Researcher: The target is the bacterial PTS lactose/cellobiose transporter subunit IIA: MNSPEYLEAIMGLIMYGGEAKGFASQAIRAAKEGRIDEAEQLLQDATASLNIAHKSQTQLLAKEASGESVELSLLMVHGQDHLMNALTFIDLAKEFVDLYKQIG

The starting antibody Fv, numbered sequentially along each chain, is: VH: QVQLVQSGAEVKKPGSSVKVSCKASGGSLRRYAIHWVRQAPGQGLEWMGEIIPKVGLTDYNQRFKGRVTITADESTSTAYMELSSLRSEDTAVYYCAREPLIKLAHYLDIWGQGTLVTVSS VL: DIVMTQTPLSLSVTPGQPASISCRSSQSLLLLLGYTQLHWYLQKPGQSPQLLIYEVSKRASGVPDRFSGSGSGTDFTLKISRVEAEDVGVYYCMQGLAGPWTFGQGTKLEIK

Backbone model:
């Protein structure tokens, strides 16, 4: 099994990816309730959390991949799923916020 | 409007350390990363590392591993770069620059004025 | 490290004429879902670098429309449709995909 730093990076992907989705979900809710300025701020928070997840992963994976073999694991795949899921969800959340802004 | 204001020029001897500050005037470092880039006289740009002040996450260019330390104080909107074991080859202008984290494109939107560090015996 | 290679390293251009700078990366700069991490900076004489173009083709605030960027994957181009005296300086491409972030060698543009 890989190093503790590797596992921490994967958990960071899950945690900050989850945080990003949480902010995006709150943004949709705020927009649905007419609070568009708050919704846009929450979308910015969502994007920032996603970027922290990506930077955390890149930093640690680059460190462990320098001259050492790195095994693909189900946990790594799960972490990548969270990152990809959060990105897609944020893009959709932006569309929902724009929709509520238009129909509100 | 927002400016990155760096500390003044320094003259240092080989083997010593230098610590350069970078203050965000007119804004905060929340939702930003701060990067350090240097430029030796007549040369190109070389990335040294970054910090995300909100979470304290750092990343360093391996070329400087063990010699560079980047820190930040979010309460004062100030980042710091310390370079140790200075050599004459470290004579350069040191820039801080800001990356907005609310964009998925990773670019440097605002740069500090630069700090000349001269290393001579 | 991702290597960024600019050509040419020096340009001498008659005012009003076009200029073109090429940047090639050692690997694709495409981030998830089409976000390409290629950016251009201009360092005018005696000044700090300033953002010129981000995400291949998007002009930073205040940048004249005579500047344009294009490209994809590993090959990118900055074009100036009509060079003016104020455009002199060193142009750098940069990748923001992976640490360490890396710059091209720079292209010095001068007026002939």
């Amino acid at each position: 099994m890989n190093s503790p730093e590797y596992l921490e990076a994967i958990m960071g992907l899950i945690m900050y990816g989850g945080e990003a989705k949480g902010f995006a979900s709150q943004a949709i809710r705020a927009a649905k309730e007419g609070r568009i300025d708050e919704a846009e701020q929450l979308l910015q928070d969502a994007t920032a959390s996603l970027n922290i997840a990506h930077k955390s992963q890149t930093q640690l994976l680059a460190k462990e991949a320098s001259g050492e073999s790195v095994e693909l694991s189900l946990l790594m795949v799960h972490g990548q799923d969270h990152l990809m899921n959060a990105l897609t969800f944020i893009d959709l959340a932006k569309e929902f916020v724009d929709l509520y802004k238009q129909i509100g | 409007q927002v400016q990155l204001v760096q500390s003044g020029a320094e003259v240092k001897k080989p083997g010593s350390s230098v610590k350069v500050s970078c203050k965000a005037s007119g804004g905060s470092l929340r939702r930003y990363a701060i990067h350090w880039v240097r430029q030796a006289p007549g040369q190109g740009l070389e990335w040294m590392g970054e910090i995300i002040p909100k979470v304290g996450l750092t990343d360093y260019n391996q070329r400087f591993k063990g010699r560079v330390t980047i820190t930040a104080d979010e309460s004062t909107s100030t980042a710091y770069m310390e370079l140790s074991s200075l050599r004459s080859e470290d004579t350069a202008v040191y820039y801080c620059a800001r990356e907005p984290l609310i964009k998925l494109a990773h670019y440097l939107d605002i740069w500090g004025q630069g700090t000349l560090v001269t290393v001579s015996s | 490290d991702i290597v960024m290679t600019q050509t040419p390293l020096s340009l001498s251009v008659t005012p009003g004429q076009p200029a073109s700078i090429s940047c090639r990366s050692s690997q694709s700069l495409l981030l998830l879902l089409g976000y390409t991490q290629l950016h251009w900076y201009l360092q005018k004489p005696g000044q700090s670098p300033q953002l010129l173009i981000y995400e291949v083709s998007k002009r930073a605030s205040g940048v004249p429309d005579r500047f344009s960027g294009s490209g994809s994957g590993t090959d990118f181009t900055l074009k100036i449709s009509r060079v003016e005296a104020e455009d002199v300086g060193v142009y750098y491409c940069m990748q923001g995909l992976a640490g360490p972030w890396t710059f091209g060698q720079g292209t010095k543009l001068e007026i002939k």

Modeller: All structures and binding outcomes here are computed predictions, with no measurements behind them.

Researcher: Does heavy H35Q + heavy K103F compromise binding relative to the starting template?

Modeller: Yes, it is predicted to, so the template stays. Heavy His35 in CDR-H1 has no stable contact, while heavy Lys103 in CDR-H3 makes a backbone hydrogen bond to target Asn51. The mutant cannot be placed reliably on the target, so contacts cannot tell us which mutation is responsible.

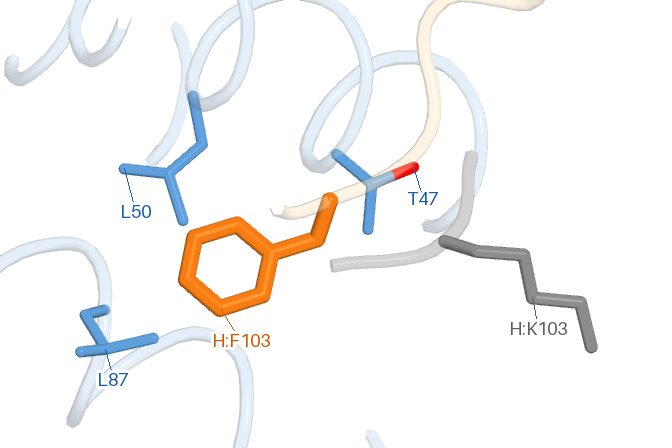
Heavy K103F near target Thr47, Leu50 and Leu87, with the old side chain gray, the new one orange and target residues blue. Each close-up shows one of several predicted models, with close polar atoms joined by dashes; the text follows the consensus of the predictions, so the two can differ.

Researcher: After heavy K54R, how well does the antibody bind?

Modeller: Far better, by prediction, and this design becomes the template. Heavy Lys54 in CDR-H2 has no lasting partner, whereas arginine forms a salt bridge with target Glu19 and a hydrogen bond to target Ser49. Both residues are positive, so arginine's longer reach and branched set of hydrogen-bond donors probably make the difference. New packing also appears elsewhere, including heavy Arg31 against target Ala48.

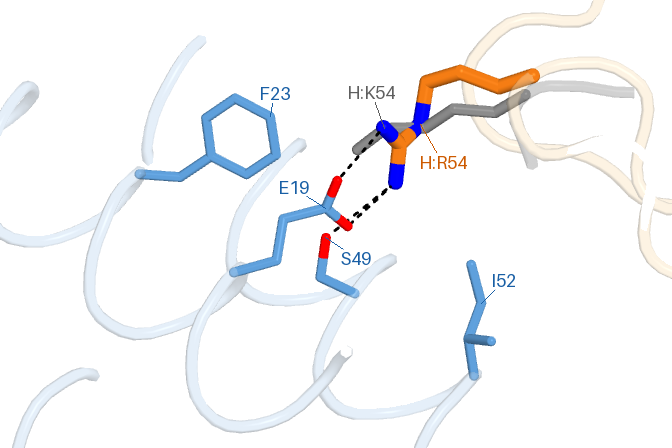
Heavy K54R with target Glu19, Phe23, Ser49 and Ile52, the old binder laid onto the new pose.

Researcher: Is heavy L104N + light L31D predicted to improve on the template?

Modeller: Yes, it is an improvement, and both mutations carry forward. In CDR-L1, light Leu31 rests against target His54 and Thr58; aspartate keeps the threonine contact and hydrogen-bonds to the histidine. Heavy Asn104 only grazes target Asn51 and His54, where leucine packed, while heavy His106 gains a hydrogen bond to target His54. Polar partners may suit that histidine, but neither mutation can be credited alone.

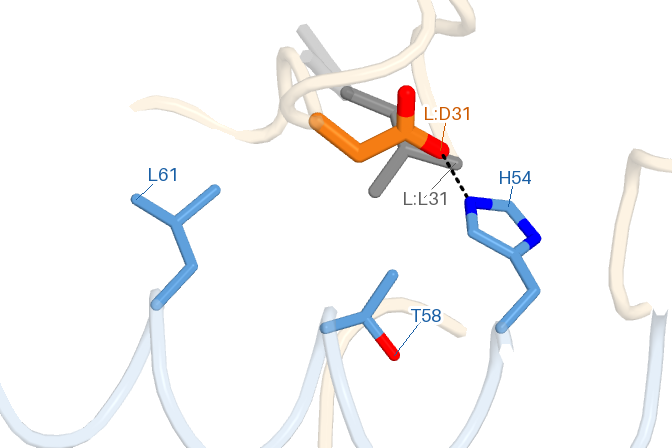
Light L31D with target His54, Thr58 and Leu61.

Researcher: How does light Y35E alter the interaction?

Modeller: The modelled interaction is diminished, so tyrosine stays. Light Tyr35 just brushes target His54, and glutamate finds no steady partner. Nearby, heavy His106 loses its hydrogen bond to that histidine as heavy Asn104 gains one, and light Leu33 leaves target Met84. The ring may help by positioning its neighbours.

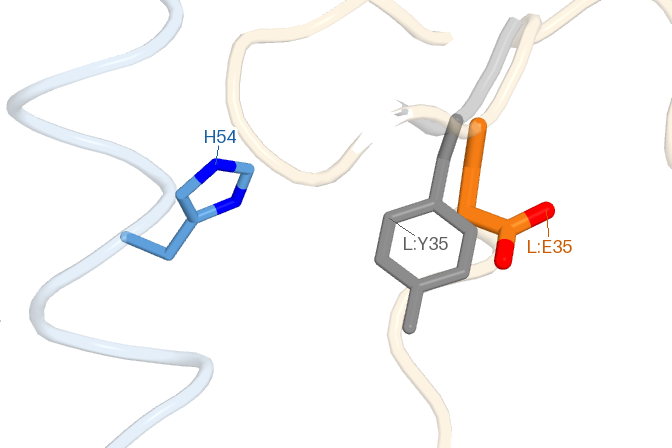
Light Y35E with target His54.

Researcher: Does heavy R31H + heavy I102D compromise binding?

Modeller: Yes, severely in the prediction. Heavy Arg31 in CDR-H1 hydrogen-bonds to target Gln41 and Gln44 and forms a salt bridge with Asp45. Histidine hydrogen-bonds to target Gln41 and Asp45 but lacks the salt bridge. Heavy Asp102 lies against target Gln44 and Thr47, which isoleucine only skimmed. Removing a positive charge and adding a negative one near an acidic stretch is a plausible joint cause.

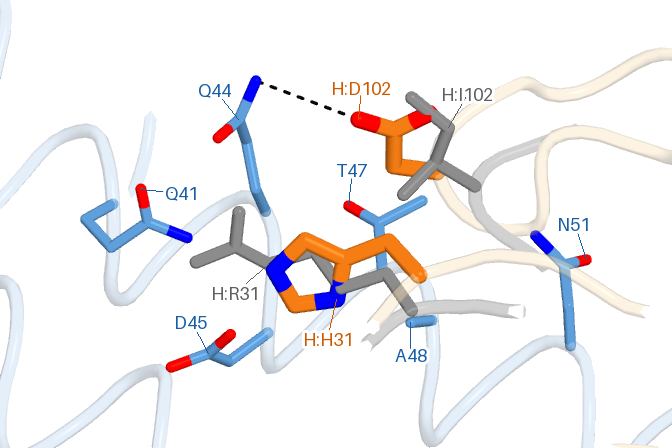
Heavy R31H + heavy I102D with target Gln41, Gln44, Asp45 and Thr47.

Researcher: After heavy L101F + light G99N, how well does it bind?

Modeller: Probably less well, going by the model. Heavy Leu101 nestles against target Ala48 and Ile52 and makes a backbone hydrogen bond to Asn51. Phenylalanine touches more of the helix, but that bond disappears, as do those from heavy Lys103 to target Asn51 and heavy Arg54 to target Ser49. Light Asn99 keeps glycine's backbone bond to target Gln59. The bulky ring may displace CDR-H3, though its effect is not isolated.

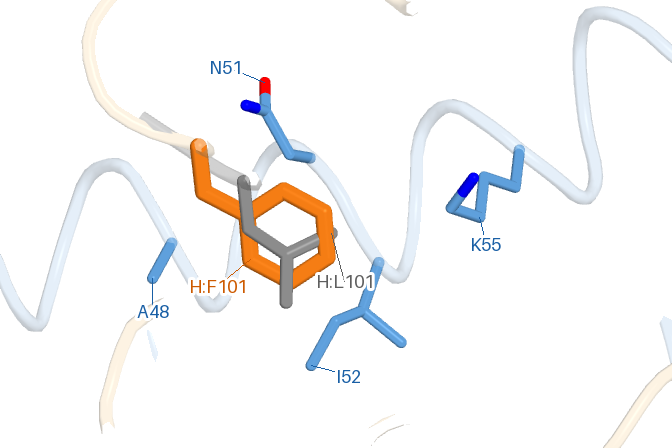
Heavy L101F with target Ala48, Asn51, Ile52 and Lys55.

Researcher: Is heavy H35Y expected to be an improvement?

Modeller: No, a step backward. Heavy His35 scarcely reaches target Lys55, and tyrosine hydrogen-bonds to it, so the contacts do not explain the loss. An added hydrogen bond does not guarantee a better design.

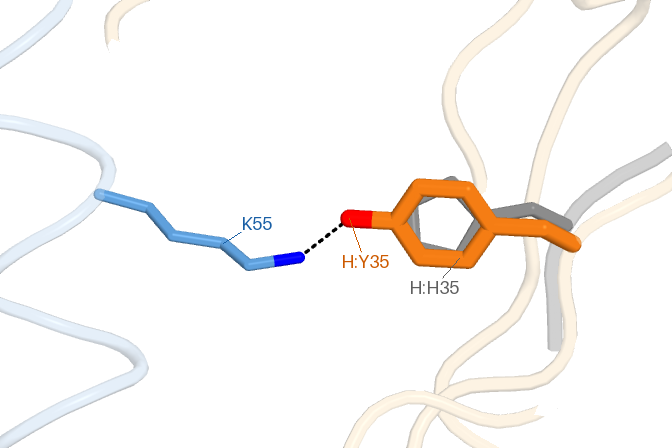
Heavy H35Y with target Lys55.

Researcher: State how heavy N104L + light Q37H alters the interaction.

Modeller: The predicted interaction is enhanced, and this design is the new template. Where heavy Asn104 made only glancing contact, the restored leucine packs against target Leu50 and Asn51 and makes a backbone hydrogen bond to His54. Light His37, like the glutamine before it, lightly touches target His54, and also brushes Thr58. Heavy His106 gains a hydrogen bond to target Asn51 and packing on Thr58. Covering a hydrophobic spot probably helps, but the two mutations' shares are unknown.

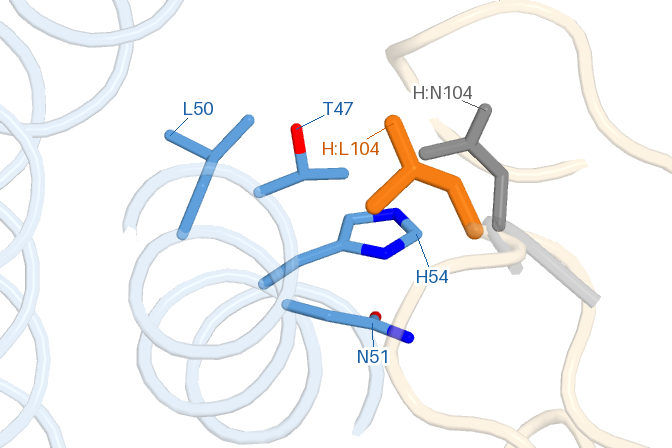
Heavy N104L with target Thr47, Leu50, Asn51 and His54.

Researcher: Does heavy R31Y + heavy R54K compromise binding relative to that template?

Modeller: Yes, computed binding weakens. Heavy Tyr31 hydrogen-bonds to target Gln41 and Asp45 but cannot replace arginine's salt bridge. Heavy Lys54 pairs with target Asp45 instead of reaching Glu19 and Ser49. Keeping a positive charge there does not preserve arginine's contacts.

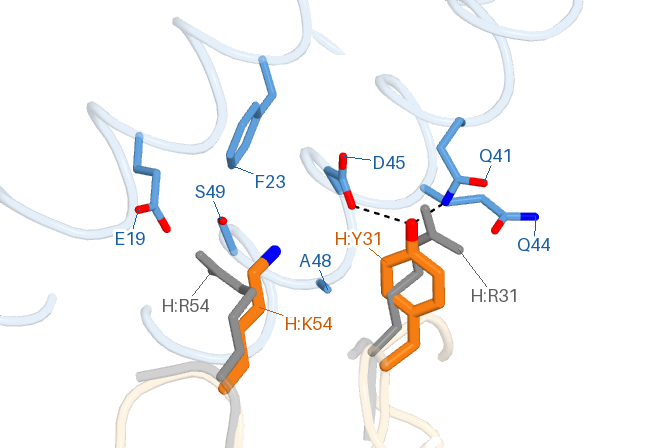
Heavy R31Y + heavy R54K with target Glu19, Gln41, Asp45 and Ser49.

Researcher: With heavy R54L alone, how well does it bind?

Modeller: Less well, the prediction says. Leucine loses the salt bridge to target Glu19 and the hydrogen bond to Ser49, and makes no stable contact in return. A nonpolar side chain seems to have little to offer these polar partners.

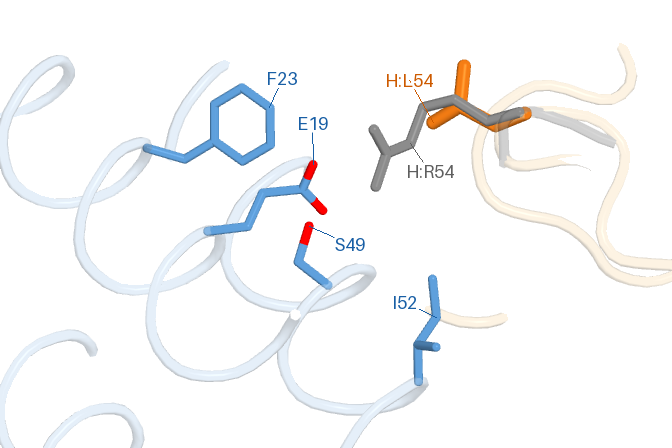
Heavy R54L with target Glu19, Phe23, Ser49 and Ile52.

Researcher: Is heavy H106Q + light D31F predicted to improve on the template?

Modeller: No, it is a large step backward. Heavy His106 hydrogen-bonds to target Asn51 and His54 and packs against Lys55 and Thr58, while glutamine makes only faint contact. Light Phe31 spreads over target His54, Gln57, Thr58 and Leu61 but gives up aspartate's hydrogen bond. Heavy Leu104 also loses its backbone bond to target His54. Broader packing apparently cannot replace this polar network.

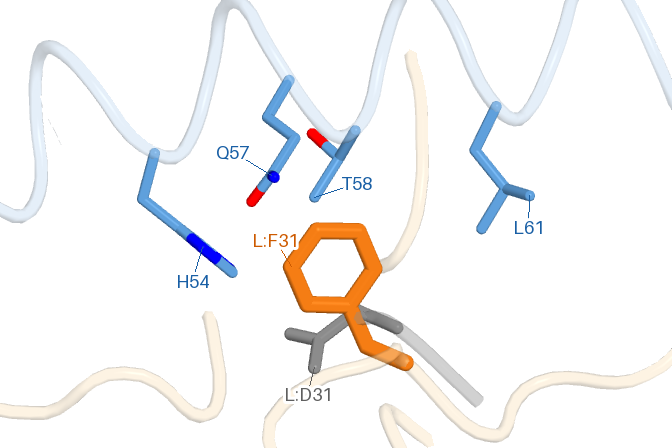
Light D31F with target His54, Gln57, Thr58 and Leu61.

Researcher: What does light L33Q + light A98L do to the interaction?

Modeller: It is greatly diminished in the model. Light Leu33 lies against target His54 and Met84; glutamine trades that for hydrogen bonds to target His54 and Gln57. In CDR-L3, light Ala98 contacts target Gln59, whereas leucine meets Thr58 and Ala62. Heavy Leu104 also comes away from target Leu50. Lost hydrophobic contact, extra bulk or both may unseat the loops.

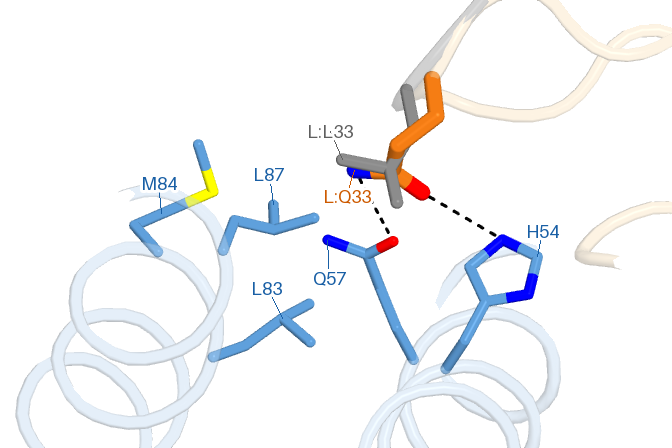
Light L33Q with target His54, Gln57, Leu83, Met84 and Leu87.

Researcher: Does light L30D compromise binding?

Modeller: No, it is predicted to roughly match the template, which keeps its leucine. Either residue merely grazes target Leu61, so this CDR-L1 position is probably too peripheral for the new charge to matter.

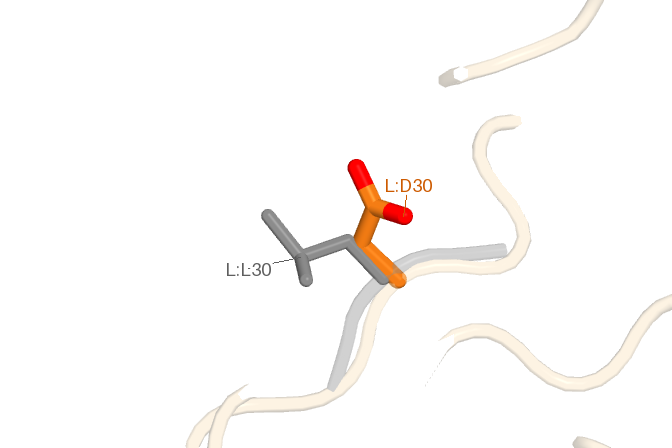
Light L30D, with no target residue close enough to draw.

Researcher: After heavy R31E + heavy R54S, how well does it bind?

Modeller: It is expected to bind less well. Heavy Glu31 keeps a hydrogen bond to target Gln41 and packing on Gln44 and Ala48, but puts a negative charge beside Asp45, formerly a salt-bridge partner. Heavy Ser54 loses arginine's links to target Glu19 and Ser49. Repulsion and lost reach could both contribute.

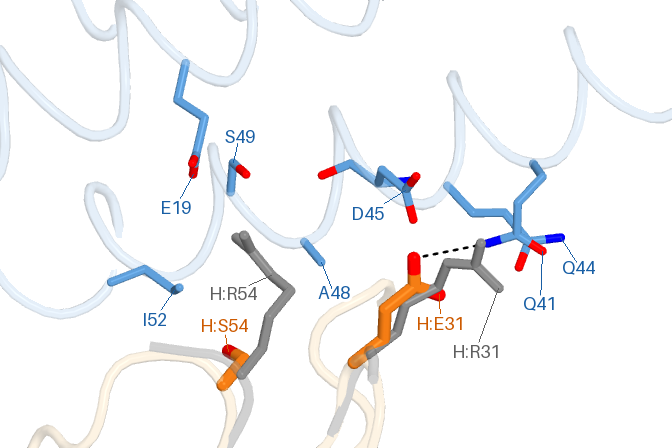
Heavy R31E + heavy R54S with target Glu19, Gln41, Asp45 and Ser49.

Researcher: Is heavy A33S a predicted improvement?

Modeller: No, it is roughly equal, and alanine stays. Neither residue at this CDR-H1 position holds a contact with the target, so the added hydroxyl appears to have nothing to gain or disturb.

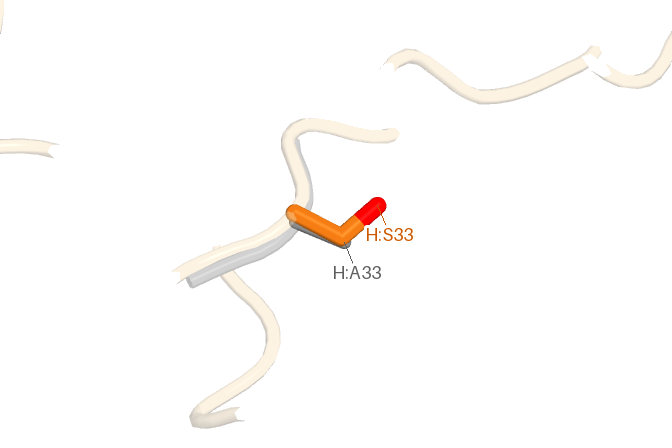
Heavy A33S, with no target residue near enough to show.

Researcher: State how light L33S + light A98L alters the interaction.

Modeller: The computed interaction is sharply diminished. Light Ser33 hydrogen-bonds to target His54 but loses leucine's packing there and on Met84. Light Leu98 contacts target Ala62 in place of Gln59, and heavy Leu104 and His106 lose hydrogen bonds. Both designs with a polar residue at light position 33 also carry light A98L, so either position could be responsible.

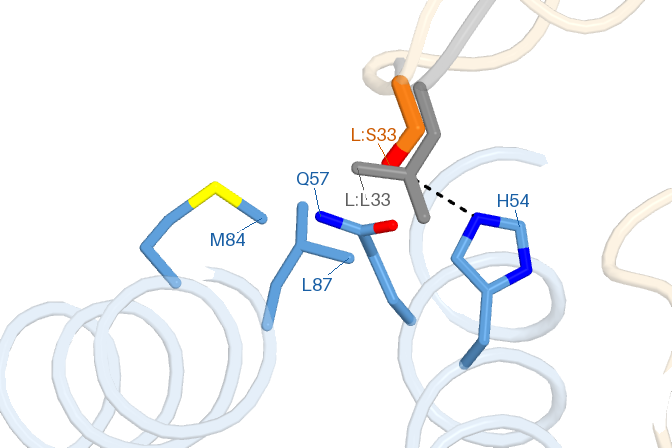
Light L33S with target His54, Gln57, Met84 and Leu87.

Researcher: Does heavy R54L + heavy L101S compromise binding?

Modeller: Yes, the predicted loss is large. Heavy Leu54 again lacks arginine's polar bonds. Heavy Ser101 still meets target Ala48 but loses the backbone hydrogen bond to Asn51, and heavy Ile102 slips off target Gln44. Since heavy R54L alone costs less, heavy Leu101 seems to matter in itself, perhaps by seating its loop against the helix.

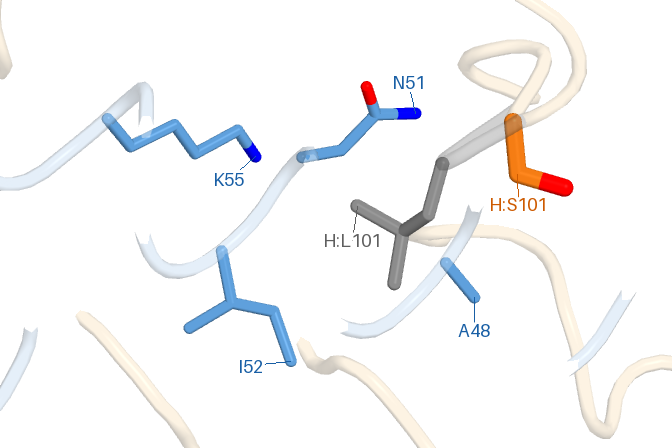
Heavy L101S with target Ala48, Asn51, Ile52 and Lys55.

Researcher: After heavy R31S + heavy R54M, how well does it bind?

Modeller: Less well than the template, as modelled. Heavy Ser31 only skims target Gln44, Asp45 and Ala48, and heavy Met54 only skims target Ala48, Ser49 and Ile52. Both arginines' salt bridges and hydrogen bonds are gone, which likely accounts for the decline.

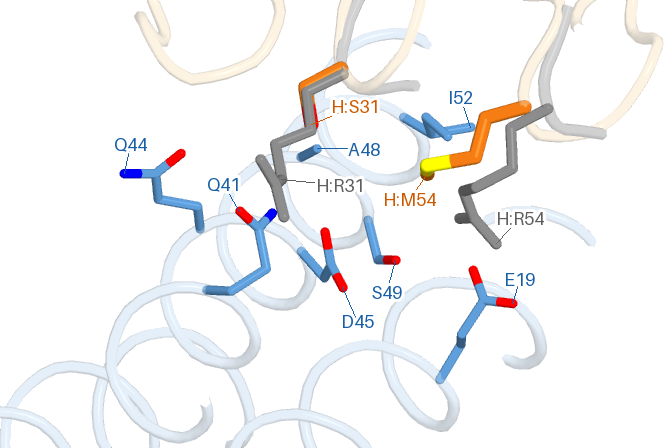
Heavy R31S + heavy R54M with target Glu19, Gln44, Asp45, Ala48 and Ser49.

Researcher: Which design ranks best overall?

Modeller: The one carrying heavy K54R + light L31D + light Q37H, with heavy position 104 back at its starting leucine. It has a confidently modelled interface and is predicted to bind far better than the start.

Its sequence is: VH: QVQLVQSGAEVKKPGSSVKVSCKASGGSLRRYAIHWVRQAPGQGLEWMGEIIPRVGLTDYNQRFKGRVTITADESTSTAYMELSSLRSEDTAVYYCAREPLIKLAHYLDIWGQGTLVTVSS VL: DIVMTQTPLSLSVTPGQPASISCRSSQSLLDLLGYTHLHWYLQKPGQSPQLLIYEVSKRASGVPDRFSGSGSGTDFTLKISRVEAEDVGVYYCMQGLAGPWTFGQGTKLEIK

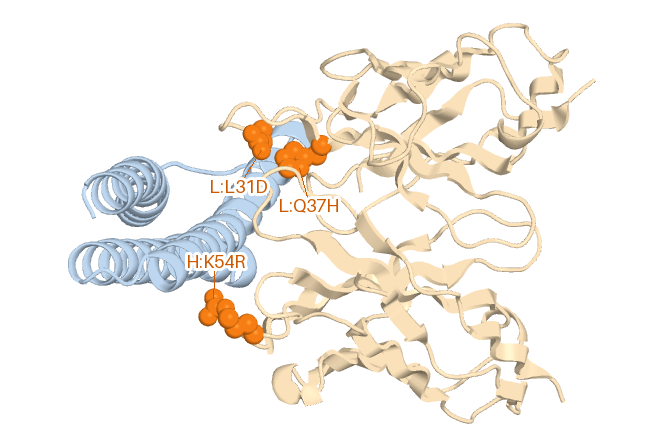
The whole final complex, with the target pale blue, the binder pale orange and side chains that differ from the start as orange spheres.

Researcher: What does this target want from a binder?

Modeller: The predictions favor complementary charges along its helices. The clearest case is arginine at heavy 54, reaching target Glu19 and Ser49, where lysine and leucine both fall short. Heavy Arg30 and Arg31 pair with target Asp45, and heavy Glu50 and Glu99 with target Lys55, although no design isolates their contributions.

Around target Asn51 and His54, they favor hydrogen-bond partners: heavy His106, light Asp31 and the CDR-H3 backbone. Beside those they favor medium-sized hydrophobic side chains, with heavy Leu101 on target Ala48, heavy Leu104 on target Leu50 and light Leu33 on target Met84. Much of this evidence comes from paired mutations.

The predictions argue against tyrosine at heavy 35 and glutamate at light 35. Less certainly, they disfavor acidic residues near target Asp45, extra bulk at heavy 101 or light 98, and trading the hydrogen bonds to target His54 for aromatic packing.